# Designing a minibinder against the ArsD repressor

The target is the arsenical resistance operon transcriptional repressor ArsD from Bacteroidales.

Target sequence: MTQKITVFELGGCCATSLMNPEVQNEQEKINQYALVLKDKGIDLMRVNVAMKPSMLLQIPGMNEYLDTNGMNTFPITVLDGKIVKDKSYPTKVEISQWSGIEL

Starting binder: QLEELSEARLERIDRVFAEAFEKLKRLYASGSGSGSADAERRFFEMLRYLLRYLSDNPDKPLDEEEVLEEFLRFLQ

A model of the two together, with the target as the first chain:
Amino acid sequence: MTQKITVFELGGCCATSLMNPEVQNEQEKINQYALVLKDKGIDLMRVNVAMKPSMLLQIPGMNEYLDTNGMNTFPITVLDGKIVKDKSYPTKVEISQWSGIEL
Amino acid sequence: QLEELSEARLERIDRVFAEAFEKLKRLYASGSGSGSADAERRFFEMLRYLLRYLSDNPDKPLDEEEVLEEFLRFLQ
Repeated sequence: MTQKITVFELGGCCATSLMNPEVQNEQEKINQYALVLKDKGIDLMRVNVAMKPSMLLQIPGMNEYLDTNGMNTFPITVLDGKIVKDKSYPTKVEISQWSGIEL
Repeated sequence: QLEELSEARLERIDRVFAEAFEKLKRLYASGSGSGSADAERRFFEMLRYLLRYLSDNPDKPLDEEEVLEEFLRFLQ
């Protein structure tokens, strides 16, 4: 049973993702899903790697994953410690499937 | 190896990285014209260095000065 979904973002100072309205729209969708899942006891969060690189370092296999895929790997979605998606934000359908909660 | 870092070590990692990131932000906020794509690339290079350093030295105490010097090198 899914307990935690983490979306790692490569955000930064003048990072391209912060200037991209499509990315901002995806971030807002994730924020909305997180509110629904919180009511159901499931933790969905976005983590800005610039603020908390230590959280990324704790994911098994992440070092090799980034070496292989470069900076285009982000955003990276981790489900209960396992990488399940990269290069785009998780969709409503994917989050519903992983969490078992119909969004 | 990266899975079992102590809380104190994780805090030091975040602190050193945040210091370098703040310097990066100031550099690009001063408006050289190189743009946000260059800043994002340098940020990613700093992140990759940190991950490689920790992978290569799993039991070594974090040398904050050494890591910070390397981060500053990415800002050139």

All structures and outcomes here are computed rather than measured, with each change judged by how a prediction rates the interface.

## The binder's N-terminus and helix faces

Design 1 makes the binder replacement E3V, which is predicted to be tolerated. Neither side chain at this N-terminal loop position keeps a contact with the target. The starting binder remains the incumbent.

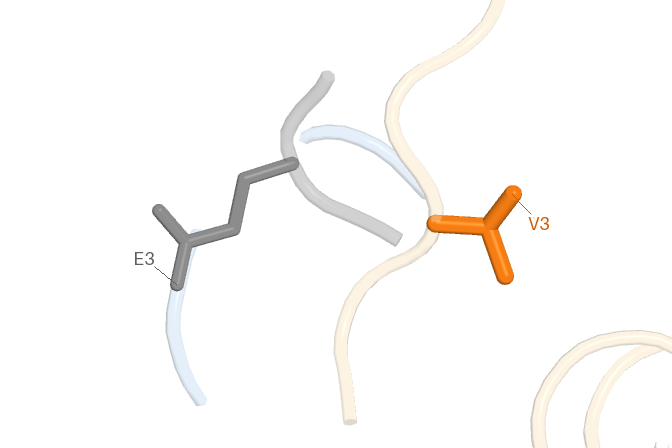
E3V with the old binder overlaid on the new pose, in the close-up colours of gray for old, orange for new and blue for target residues, though none is near enough to draw here. Only one of the repeated predictions is pictured each time, with dashes for its possible hydrogen bonds; the description keeps to bonds found in a majority of the models.

Design 2 combines L10Q in helix 1 with A39F, F44W and S55Q in helix 2, and predicted binding is stronger. W44 keeps the target's G70 and M71 and extends to L66 and F74, suggesting that the larger ring fills this nonpolar patch better. F39 rests on the target's C13, which alanine only grazed. Q55 retains the hydrogen bond to the target's N63 and adds one to E64, while Q10 keeps S54 but loses Q58. No single replacement can take the credit, and all four enter the new incumbent.

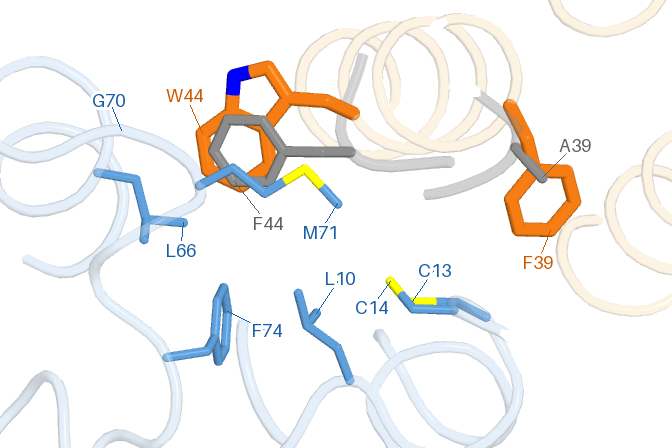
F44W and A39F beside the target's L10, C13, C14, L66, G70, M71 and F74.

Design 3 tries L2A, leaving predicted binding about the same. This loop position has no lasting target contact before or after, and the incumbent stays.

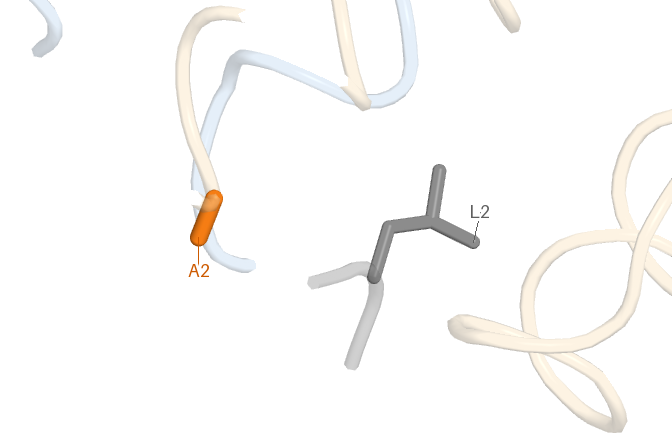
L2A with the old binder overlaid on the new pose and no target residue in range.

## Around the target's A50 to S54

Design 4 brings together E4D, I13T, D14F and F43M. Predicted binding is far weaker, and no reliable bound arrangement emerges. In the incumbent, D14 in helix 1 lies against the target's K52 and P53 and hydrogen-bonds to both the side chain and backbone of S54. A phenylalanine ring cannot supply those bonds. That is a plausible cause, but the set also alters I13, which rests on the target's S54, and F43, which covers its L10, A50 and M71.

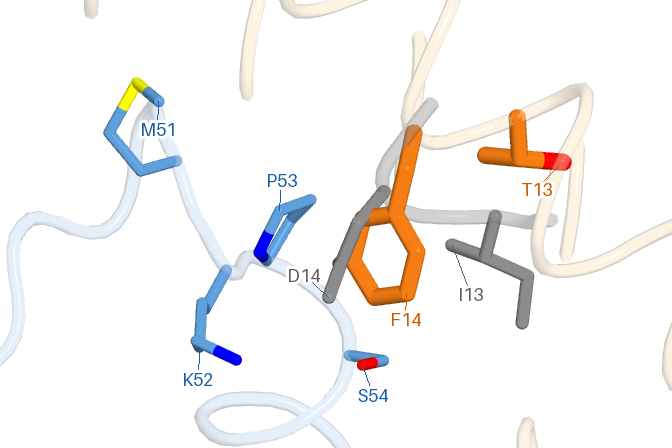
D14F and I13T near the target's M51, K52, P53 and S54.

In design 5, E3D, L5F, F17N and R48F are predicted to be severely damaging, with the binder's placement uncertain. N17 puts a small polar group where a ring covered the target's A50 and P53, and F48 cannot form arginine's salt bridge to the target's D67. Either loss could matter.

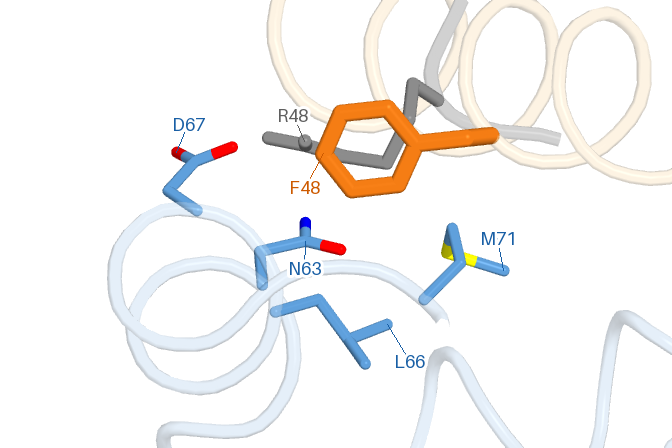
R48F with the target's N63, L66, D67 and M71.

With D14S, A18I, K25D and Q55K, design 6 has much weaker predicted binding. S14 still hydrogen-bonds to the target's S54, but loses the backbone bond and the packing on K52 and P53. K55 only brushes the target's N63 and E64, to which glutamine was bonded. I18 gains the target's M51 and D25 skims C14, apparently too little to offset the thinner polar network.

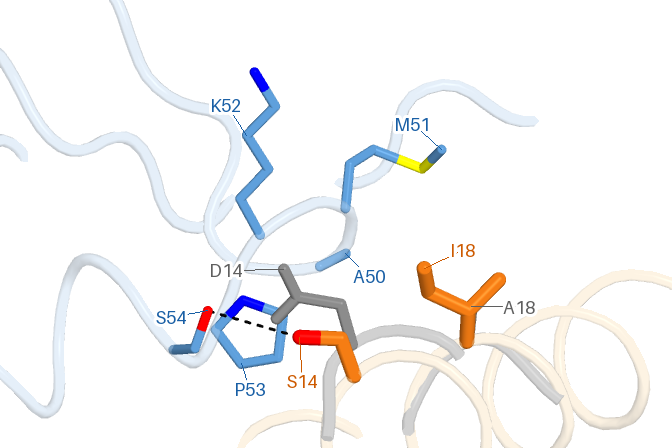
D14S and A18I alongside the target's A50 through S54.

Design 7 carries E3F, D14S and F17R, a set predicted to be highly damaging that yields no dependable pose. It shortens the side chain bonded to the target's S54 and introduces a charge where F17 met nonpolar A50 and P53. Disturbing both neighbouring helix 1 contacts may be the problem. Designs 4 to 7 are all dropped.

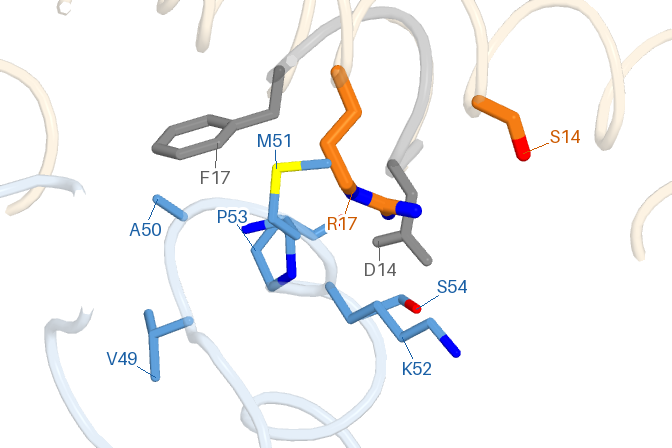
F17R and D14S overlaid on the earlier pose, with the target's V49 through S54.

## The rim and the helix 2 contacts

Design 8 repeats E3V on the current incumbent, and predicted binding is essentially unchanged. E3's faint touch on the target's Q58 disappears, as does the packing of binder I13 on S54 and binder F39 on C13, suggesting that these contacts are marginal. The replacement is not kept.

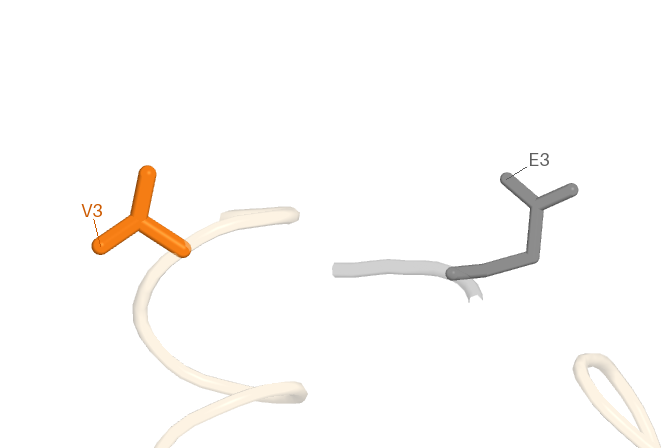
E3V with the old binder overlaid on the new pose and no target residue close enough to show.

For design 9, with Q1F, F39Y, L47I and L50G, predicted binding is weaker. Y39 adds the target's C14 to its C13 contact, but I47 keeps only V49 and loses L56, and G50 gives up P53. Position 1 remains free of the target. Reduced nonpolar packing may explain the result, and glycine could also loosen helix 2.

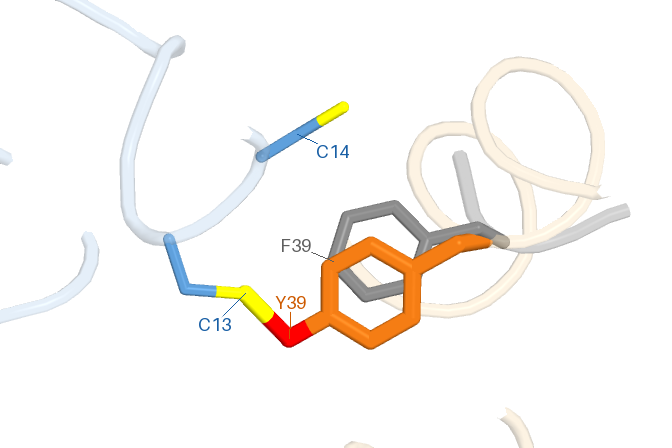
F39Y next to the target's C13 and C14.

Design 10 introduces Q1K, F39I and Q55S, which together are predicted to be damaging. I39 only skims the target's cysteines, S55 loses the hydrogen bonds to its N63 and E64, and K1 contacts nothing. Both helix 2 replacements shorten a side chain, so lost reach is a reasonable inference. Design 2 remains the incumbent.

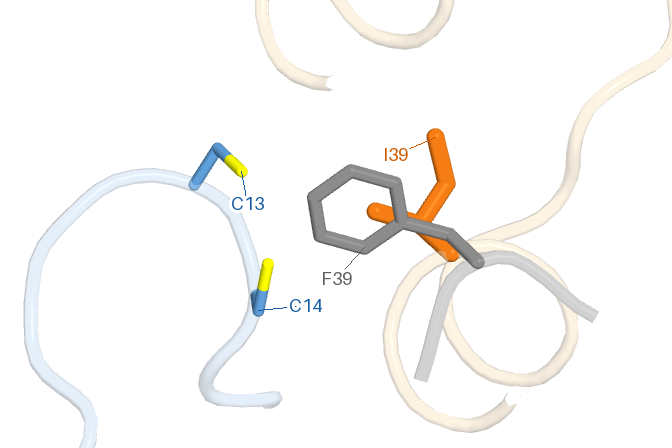
F39I beside the target's C13 and C14.

The replacements in design 11, L2M, E3R, E40D and L51M, are predicted to be tolerated. Flexible M51 keeps the target's L57 and spreads onto L56, M62, N63 and L66. Meanwhile, the shorter D40 nearly lets go of the target's M71, binder L47 loses L56, and the loop replacements contribute little contact. Gains and losses may cancel, and the set is not adopted.

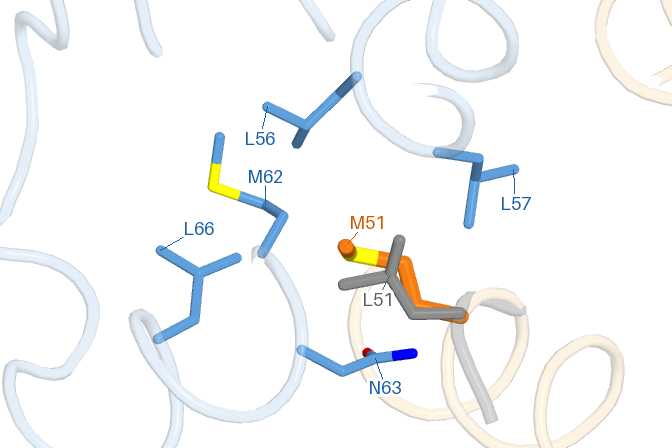
L51M among the target's L56, L57, M62, N63 and L66.

Predicted binding is weaker for design 12, which has Q1R, E3D, E40N and R52M. N40 still rests on the target's M71, and the loop positions stay clear. However, uncharged M52 loses the salt bridge to the target's D67, and binder Q55 loses its bond to E64. These polar losses are the likeliest explanation, and the incumbent holds.

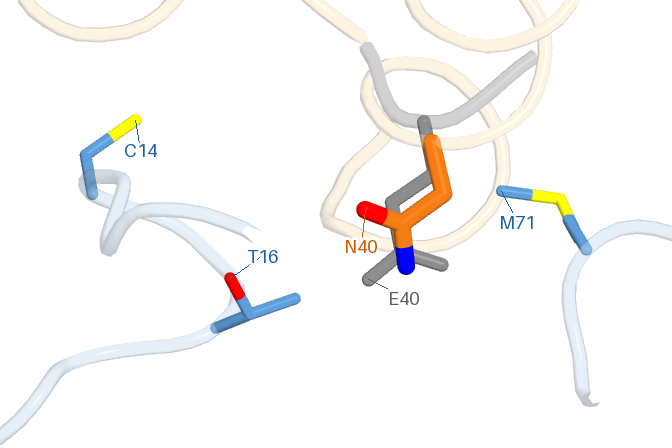
E40N with the target's C14, T16 and M71.

Design 13 tests L2A, F17M and Q55R, with no appreciable change in predicted binding. M17 stays nonpolar and retains the target's P53, though not A50. R55 trades glutamine's hydrogen bonds for a salt bridge to the target's D67 while still lying against N63. One change could be compensating for another, and none is carried forward.

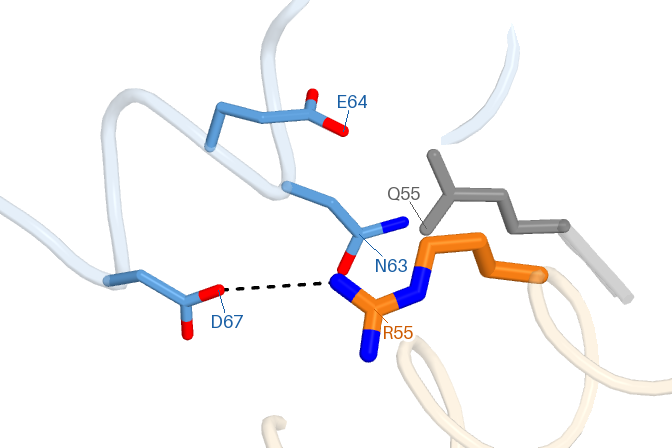
Q55R near the target's N63, E64 and D67.

## Side chains facing the target's P53 and L57

Design 14 makes F17Y alone, and this is predicted to be damaging. Both rings sit on the target's A50 and P53, so the contacts do not explain the result. The added hydroxyl may be unwelcome on a nonpolar surface, which would fit the tolerated set containing methionine and the damaging sets containing asparagine or arginine. F17 stays.

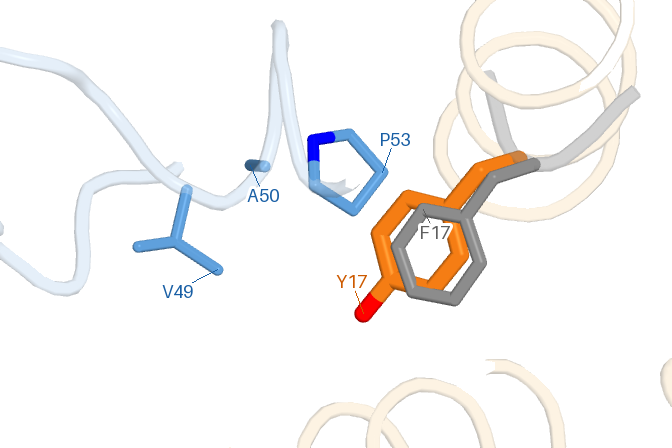
F17Y against the target's V49, A50 and P53.

Design 15 changes only L54V, and predicted binding is stronger. Valine in helix 2 meets the target's L57 just as leucine did, but the surroundings shift. Binder L5 gains L57, R48 gains N63, and L51 takes over P53 from L50. The smaller side chain may let its neighbours settle more closely. This becomes the incumbent.

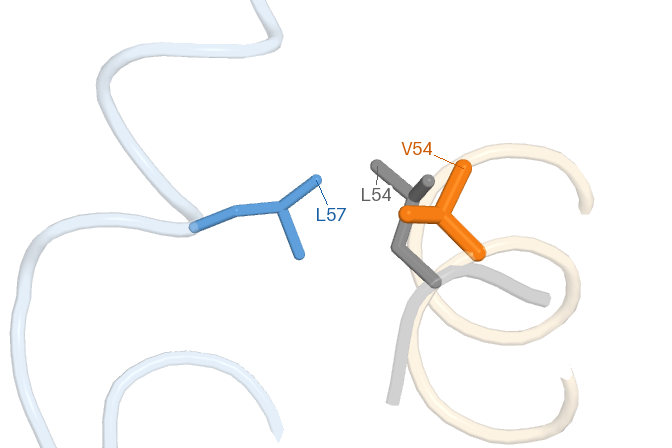
L54V beside the target's L57.

Design 16 adds Q1S, L2A and I13V, a combination predicted to be advantageous. V13 keeps isoleucine's contact with the target's S54. S1 loses the target's P60, A2 just grazes it, and binder L47 loses L56. These contacts offer no clear reason for the gain. All three replacements pass into the new incumbent.

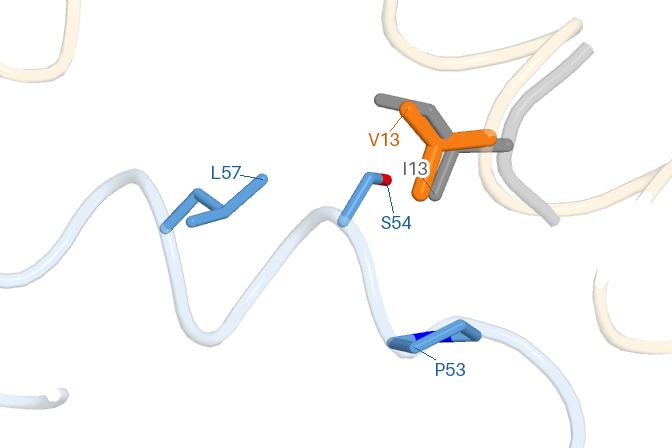
I13V with the target's P53, S54 and L57.

## The central packing and its polar border

In design 17, D14P, F21R, E40D and L47I make predicted binding far weaker, and no trustworthy complex forms. Proline cannot reproduce D14's bonds to the target's S54 and is likely to distort helix 1. R21 brings a charge to where phenylalanine covered the target's C13 and A50. Positions 40 and 47, which met the target's M71 and V49, change too, so the cause is unresolved. The set is discarded.

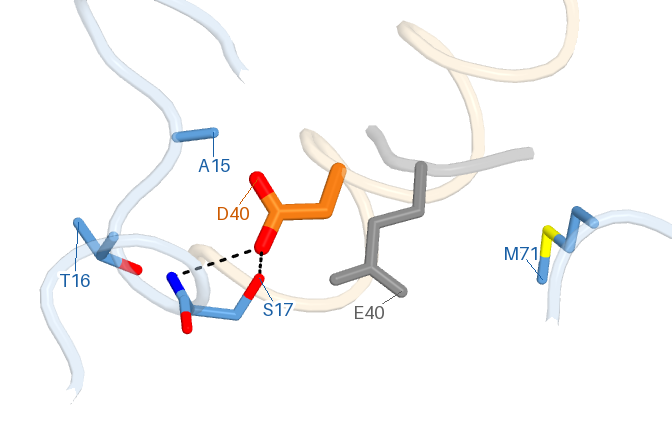
E40D near the target's A15, T16, S17 and M71.

Design 18, with E3V, S36P and R48M, is predicted to be tolerated. M48 lies against the target's L66 and D67 but loses arginine's salt bridge and its hydrogen bonds to N63. V3 now packs against the target's L57 and forms a backbone hydrogen bond with it. P36 brushes the target's T16, to which binder E40 gains a bond. The new contacts may balance the losses, and the incumbent is unchanged.

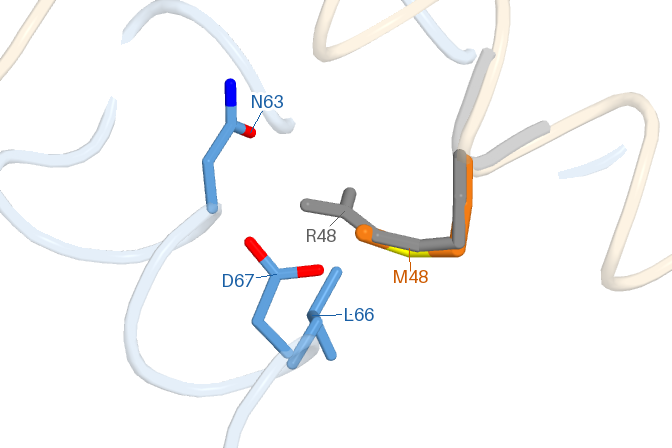
R48M beside the target's N63, L66 and D67.

Design 19 combines F21I, F43R, L47K and Q55F. Predicted binding is much weaker, without a credible pose. R43 and K47 place charges where nonpolar side chains covered the target's L10, A50 and V49, which is probably costly. I21 also removes a ring from the target's C13 and A50, and F55 cannot keep the side-chain bond to N63. None is retained.

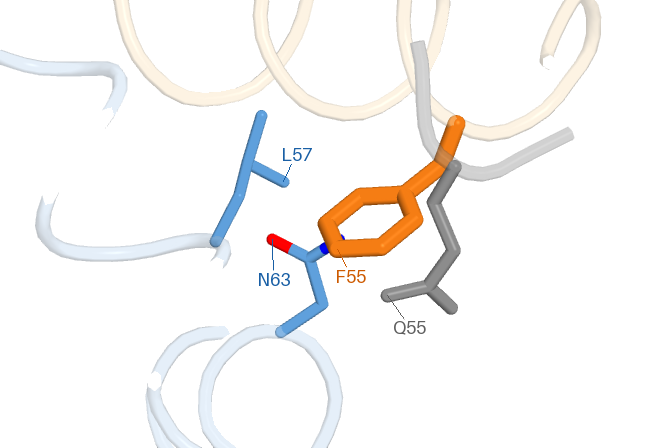
Q55F overlaid on the earlier pose, with the target's L57 and N63.

## What the target asks of a binder

Design 16 is the best overall, carrying Q1S, L2A, L10Q, I13V, A39F, F44W, L54V and S55Q. Its interface is confidently modelled, and its predicted binding is far stronger than the starting binder's.

Final binder: SAEELSEARQERVDRVFAEAFEKLKRLYASGSGSGSADFERRFWEMLRYLLRYVQDNPDKPLDEEEVLEEFLRFLQ

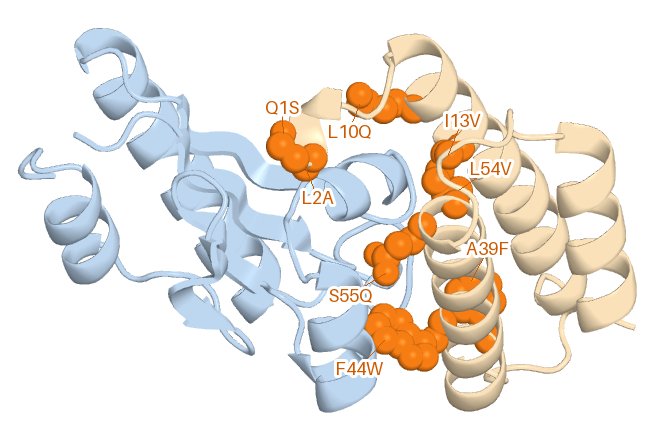
The final complex, with the target pale blue, the binder pale orange and side chains that differ from the start as orange spheres.

On helix 1, the predictions favor aspartate at 14, bonded to the target's S54, and phenylalanines at 17 and 21 over its P53, A50 and C13. Every design that replaces D14 fares far worse, though each has other changes too.

On helix 2, they favor a nonpolar stripe: F43 on the target's L10 and A50, W44 on its L66, G70, M71 and F74, L47 on V49, and leucine or perhaps methionine at 51 against L56 and L57. At 54, the smaller valine is preferred to leucine. Along the border, long polar side chains at 48, 52 and 55 suit the target's N63 and D67, although R48's bonds appear replaceable when other contacts form. The N-terminal loop accepts a range of residues.

The predictions argue against tyrosine at 17. From combined replacements, they also caution against charges on the nonpolar faces at 17, 21, 43 and 47, proline at 14, glycine at 50, and giving up the salt bridge at 52.